Q: The target is the bacterial citrate lyase acyl carrier protein: MSDILKTAQAGTLESADIMITVSAAELGSGIRIELVSPTMKQYGAQIRQTIGKVLTANGIADAVVHANDKGALDYTIEARTQTAIDRALGRGGN

The starting antibody Fv, numbered sequentially along each chain, is: VH: EVQLVQSGAEVKKPGSSVKVSCKASGYTFRDYGISWVRQAPGQGLEWMGEISIAFGKAYYAQKFQGRVTITADESTSTAYMELSSLRSEDTAVYYCARTDFILSVLDYWGQGTLVTVSS VL: NFMLTQPHSVSESPGKTVTISCTRSSGDISRKFVQWYQQRPGSAPTTVIYRNSVRFSGVPDRFSGSIDSSSNSASLTISGLKTEDEADYYCQSFDLSTNSYVFGGGTKLTVL

Predicted starting complex, target first:
């Protein structure tokens, strides 16, 4: 039951930003987050938890997320994930 | 097997503090959070806050901000909730529960700890 | 920021079907997840349903969850009622804006 209409992304690869790409996934496959981060060991779990919270708060049960982190703070991660979801659902424009 | 085992019942005076422990086993502690939920006699469930073990950061319901402190010790797989400035209205059973951040569910619960606040 | 409203009590006979409602005060419930918990007298809550309709491990298939966009509500349906189902049932949803796990007021199910 995925509402995702298209693969969409938000953010940049600049310092202190994160690029979030949200794609459709098979029904029942769950959320899979593929993360690349220079702070993976220290903040990887936190980044995944933030992305996951935003996805599930939007009722997304199944998705593949690619996240390329360049040192983003939690607020930035939340904002970029929300924008990517909106775009993937056809709400954030083309 | 996932288990959350809480410390025993407490009887406290108004104005004092209580600290309840929650020892987790059967899973990778830092992959999840621990939430604290209370239930006054005859009443419903009330979420108090949670801690993300991996981040070491606690989040609190607005009602409890300033009176509750939630901590964890990763080396012992134990979370703690401390509630200060106790009043009779704080008499309740206090539960810990494992927070699955991806599923947004409190999937496994401790047995509960009765805290009685009386003069 | 929202509230979840449940009926205070429901009752039904063994073998019958009961539905417990959970109405969300704001925001579109069809874009959110609702969880359901069971609490038998004197016991800790246990998880019944997560993500609207997925049964937690060990939960019998006579328990089901659904949402209704038109009434902005979720429902827990228990068919083939057994006396062991007598419990309090709570719905819950996550509020990202406050990072809060919001519970409904609870529904006492009596099996007569």

A: All structures and binding effects here are computed, not measured.

Q: VL R51 rests against target A61 and hydrogen-bonds to its backbone. Would R51S disrupt binding?

A: Yes, predicted binding weakens. No reliable pose emerges, but serine is probably too short to reach A61.

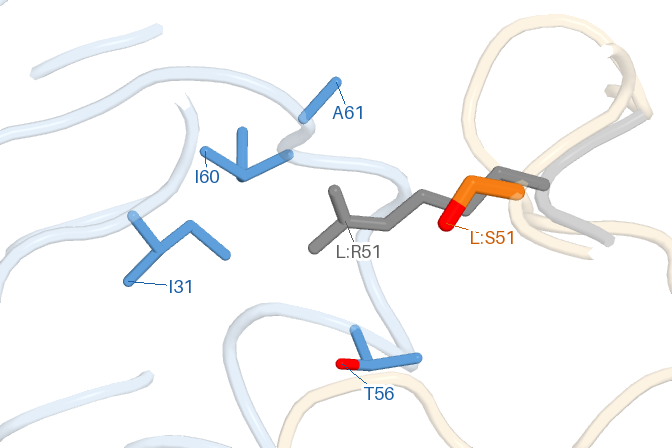
VL R51S, with the old side chain gray, the new one orange, and target I31, T56, I60 and A61 blue. These views use one predicted model apiece and draw its polar contacts as dashes; the text follows the consensus of the predictions, so the two can differ.

Q: VH A54 only grazes target A45 and Q49. A54Y would impair recognition: true?

A: True, recognition is predicted to suffer. The ring may be too bulky here, though the modelled pose is too uncertain to tell.

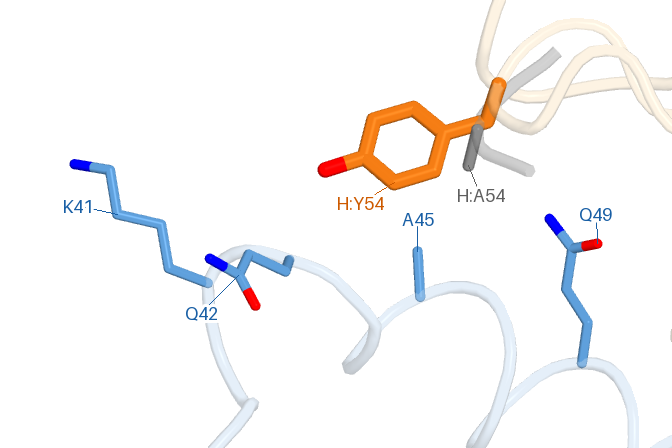
VH A54Y with target K41, Q42, A45 and Q49.

Q: Back at the arginine contacting target A61, how does VL R51I rate?

A: Harmful, most likely, so the starting design stays. The pose is again uncertain, but since both serine and isoleucine fall short, arginine's reach or polar tip may matter.

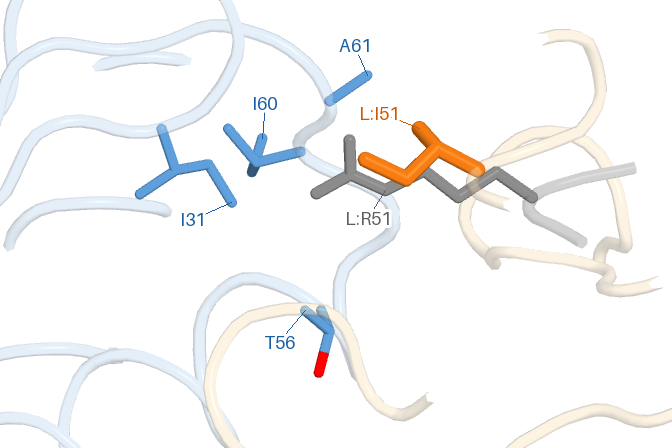
VL R51I with target I31, T56, I60 and A61.

Q: VH S104, in CDR-H3, lies against target T56. Would S104L disrupt binding?

A: No, predicted binding improves greatly, and this mutant becomes the working design. Leucine touches K53, T56 and A57 on a target helix. Burying more nonpolar surface probably outweighs the loss of VL R51's hydrogen bond to target A61.

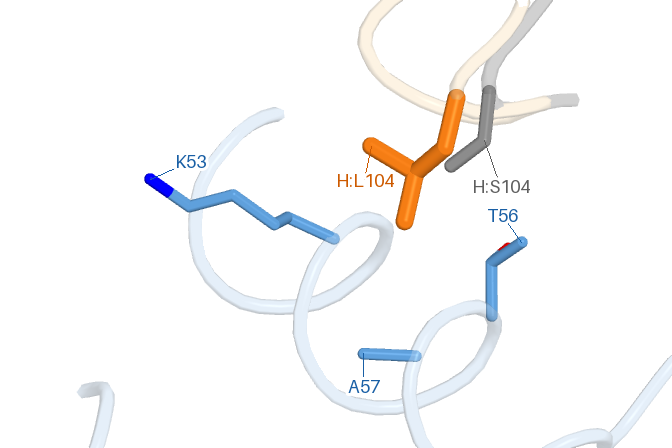
VH S104L with target K53, T56 and A57.

Q: VL F33, in CDR-L1, covers target T56, G59, I60 and A61. Is it true that F33I would impair recognition?

A: True, according to the prediction. Isoleucine keeps only T56 and G59, and VL R51 loses target A61. New hydrogen bonds from VH R30, D31 and F101 apparently cannot replace the flat ring's coverage of the target loop.

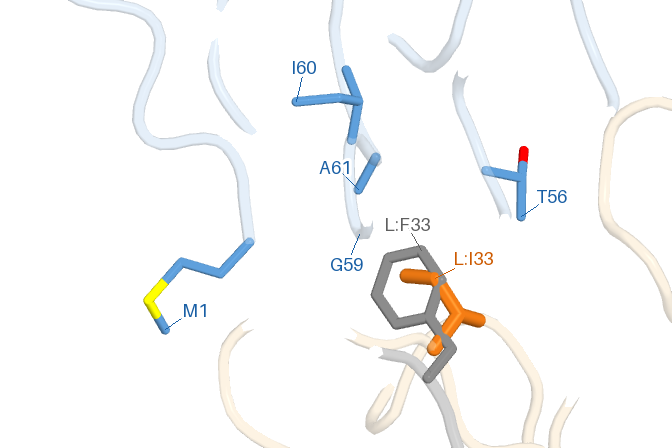
VL F33I with target M1, T56, G59, I60 and A61.

Q: VH L104 now spans target K53, T56 and A57. Rate L104W.

A: Very harmful, most likely. The mutant cannot be placed with confidence; tryptophan may simply be too large for the space against the helix.

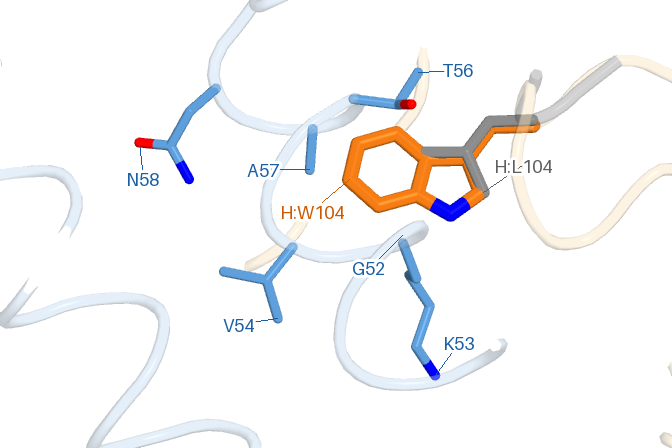
VH L104W laid onto the earlier design's pose, with target G52 through N58.

Q: In the working design, VH F55 of CDR-H2 touches target Q46 and D74. Would F55E disrupt binding?

A: No, predicted binding looks undisturbed, and the change is not kept. Glutamate retains the Q46 contact while putting a like charge near D74, so the ring seems dispensable.

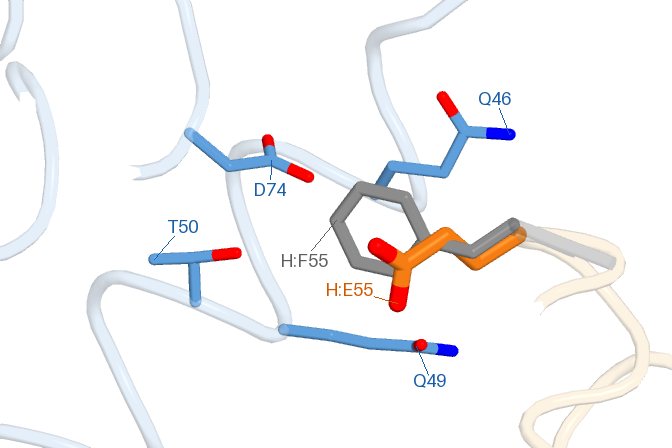
VH F55E with target Q46, Q49, T50 and D74.

Q: VH L104M replaces the leucine on target K53, T56 and A57. Recognition would suffer: true?

A: True, and the predicted loss is large. Methionine holds K53 and T56 but misses A57. Leucine's branched shape seems to fit this spot in a way that serine, tryptophan and a flexible, unbranched chain do not.

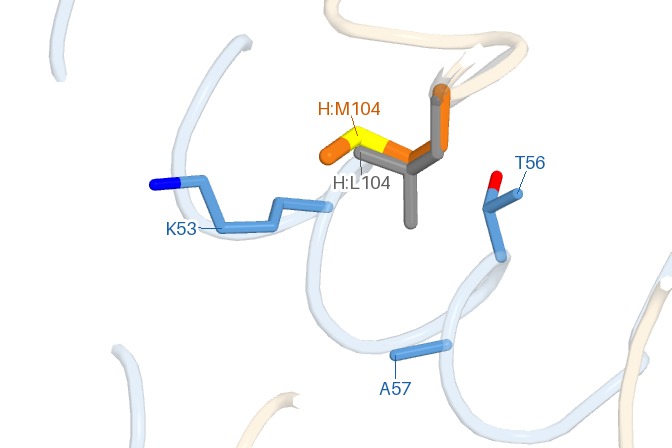
VH L104M with target K53, T56 and A57.

Q: How does VH F55Y rate, adding a hydroxyl to the ring beside target Q46 and D74?

A: Neutral, most likely, so phenylalanine stays. Tyrosine keeps Q46 and hydrogen-bonds to D74, perhaps only repaying the cost of displacing water.

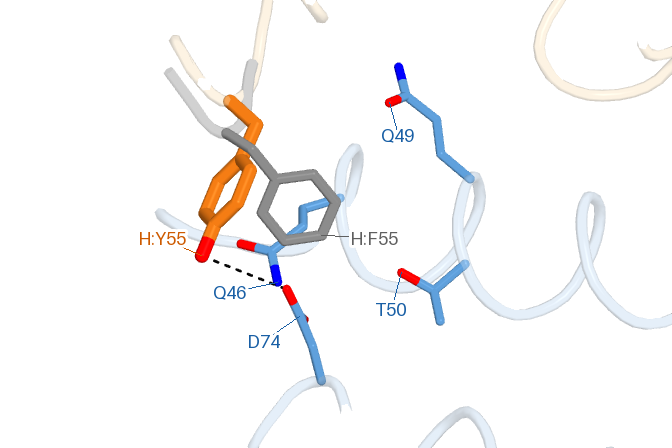
VH F55Y with target Q46, Q49, T50 and D74.

Q: VL K32 now just brushes target A57 and G59. Would K32L disrupt binding?

A: Yes, computed binding declines. Leucine makes the same faint contacts, and VL S30 gains a backbone hydrogen bond with target M1, so the contacts do not explain the loss.

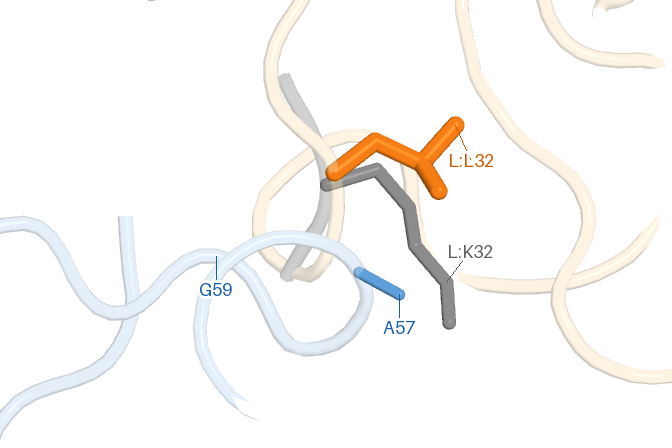
VL K32L with target A57 and G59.

Q: At that same lysine skimming target A57 and G59, VL K32Y would impair recognition. True?

A: Not true; predicted recognition holds steady, and lysine stays. Tyrosine lightly touches target M1, A57 and G59, and the VL S30 bond appears again. This position may prefer some polarity, which lysine and tyrosine have and leucine lacks.

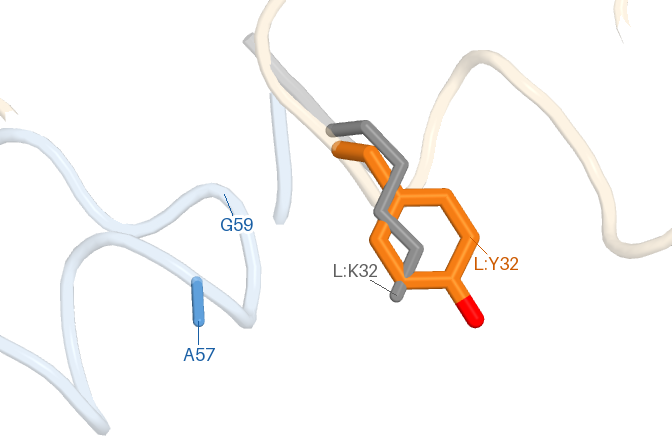
VL K32Y with target A57 and G59.

Q: VH R30, in CDR-H1, hardly reaches target Q49. Rate R30L.

A: Probably neutral, and it is not carried forward. Leucine's contact with Q49 is equally slight, suggesting that neither side chain contributes much.

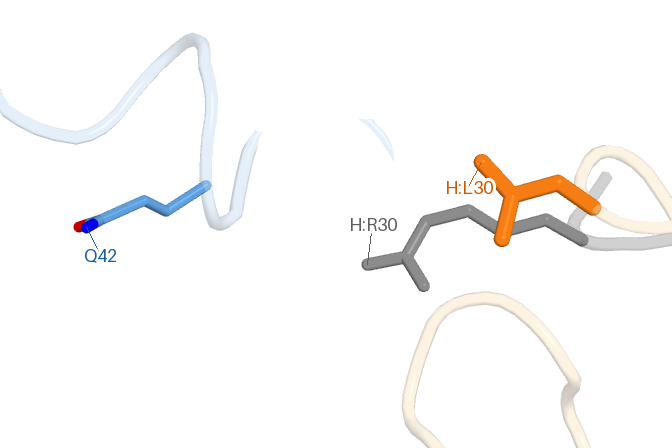
VH R30L with target Q42.

Q: VH K57 has no lasting contact with the target. Would K57R disrupt binding?

A: No, modelled binding is about the same, and lysine remains. Arginine forms a salt bridge with target D74, but the cost of immobilizing a long, hydrated side chain may cancel the benefit.

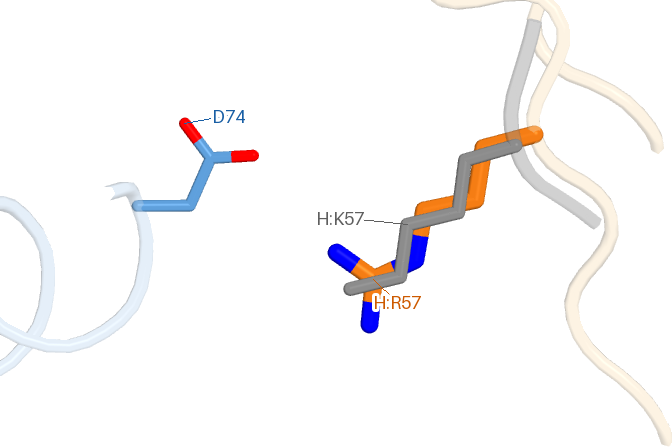
VH K57R with target D74.

Q: VL F33H puts a different ring on target T56, G59, I60 and A61. Is it true that recognition would suffer?

A: True, it is predicted to fall sharply. Histidine touches G59 and A61 and hydrogen-bonds to the G59 backbone, but gives up T56 and I60. A smaller, polar ring appears a poor substitute for broad nonpolar contact.

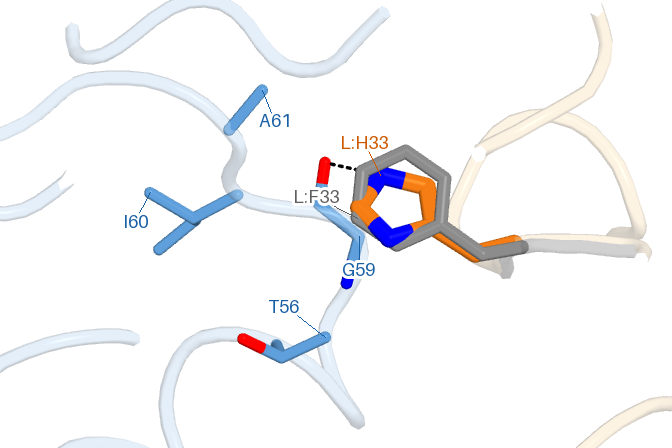
VL F33H with target T56, G59, I60 and A61.

Q: How about VH F55K, replacing the phenylalanine against target Q46 and D74?

A: Beneficial, most likely, and it joins the working design. Lysine keeps Q46, hydrogen-bonds to target T50 and forms a salt bridge with D74, despite the like charge of target K53 nearby. VL S30 also bonds to the backbone of target M1. Reaching both T50 and D74 may be what counts, since tyrosine's bond to D74 alone brings no predicted gain.

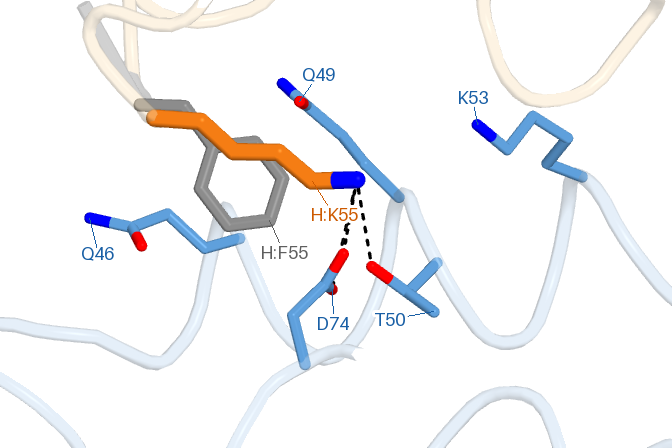
VH F55K with target Q46, Q49, T50, K53 and D74.

Q: VH F101, in CDR-H3, leans on target Q49. Would F101L disrupt binding?

A: No, it enhances predicted binding and enters the working design. Leucine still meets Q49, and VL L96 gains contact with target K53. The smaller side chain may let the neighboring loops settle better against the helix.

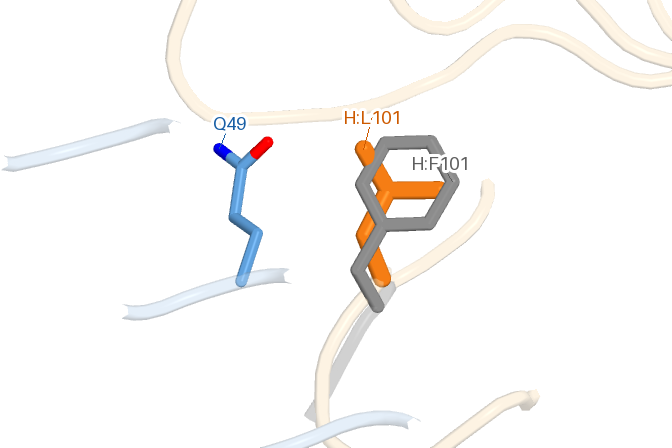
VH F101L with target Q49.

Q: VH Y59 makes glancing contact with target K53. Y59R would impair recognition: true?

A: True, weaker recognition is expected. Arginine finds no stable partner, VL L96 loses its contact with K53, and VH K55 no longer sits near that residue. Extra positive charge near the target lysine may unsettle the region.

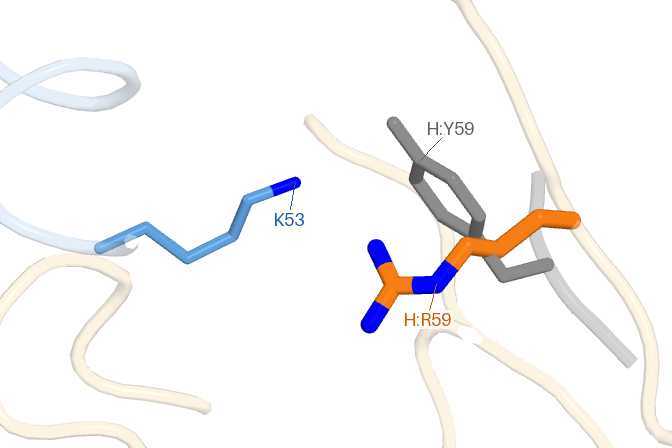
VH Y59R with target K53.

Q: Rate VL F33Y, at the phenylalanine spanning target T56, G59, I60 and A61.

A: Harmful, most likely. Tyrosine hydrogen-bonds to the backbones of G59 and A61, but its close packing extends only to T56, G59 and I60. Accommodating the hydroxyl may shift the ring from its preferred position.

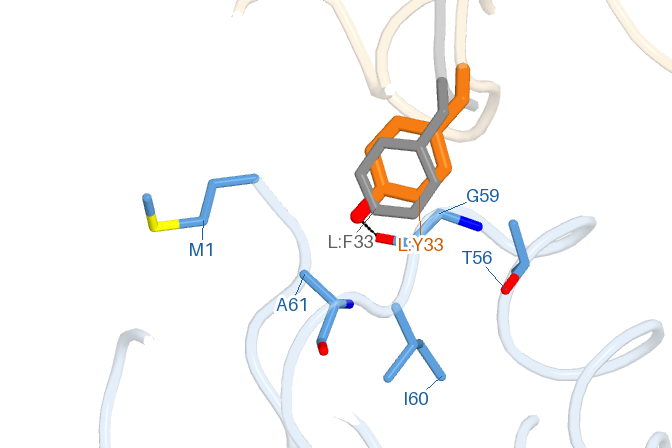
VL F33Y with target M1, T56, G59, I60 and A61.

Q: Which design ranks best overall?

A: The one carrying VH F55K/F101L/S104L, which has a confidently modelled interface and is predicted to bind far better than the start: VH: EVQLVQSGAEVKKPGSSVKVSCKASGYTFRDYGISWVRQAPGQGLEWMGEISIAKGKAYYAQKFQGRVTITADESTSTAYMELSSLRSEDTAVYYCARTDLILLVLDYWGQGTLVTVSS VL: NFMLTQPHSVSESPGKTVTISCTRSSGDISRKFVQWYQQRPGSAPTTVIYRNSVRFSGVPDRFSGSIDSSSNSASLTISGLKTEDEADYYCQSFDLSTNSYVFGGGTKLTVL

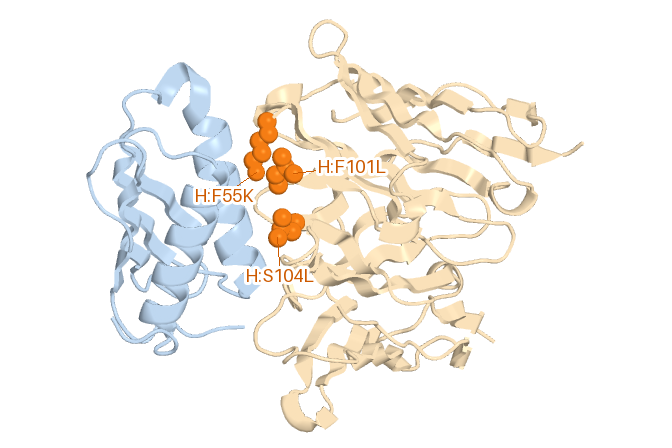
The final complex, with the target pale blue, the binder pale orange, and side chains that differ from the start as orange spheres.

Q: What does this target want from a binder?

A: The predictions favor closely fitted nonpolar side chains along the target helix from Q49 to A57 and the following loop through A61. The most sensitive positions tested are VH 104, where leucine spans target K53, T56 and A57, and VL 33, where phenylalanine covers the junction of helix and loop. Leucine also outranks phenylalanine at VH 101, against target Q49. VH I102 and VL R31, F94, L96 and N99 add contacts, though alternatives there are untested.

Around that core, the predictions favor lysine at VH 55, reaching target T50 and D74, and keeping arginine at VL 51, beside target A61. They argue against a bulky ring at VH 54, arginine at VH 59, leucine at VL 32, and small, oversized or unbranched replacements at VH 104. They also discourage trading packing for polar contacts: an extra hydrogen bond or salt bridge alone often adds nothing, and at VL 33 new hydrogen bonds do not make up for losing phenylalanine's fit.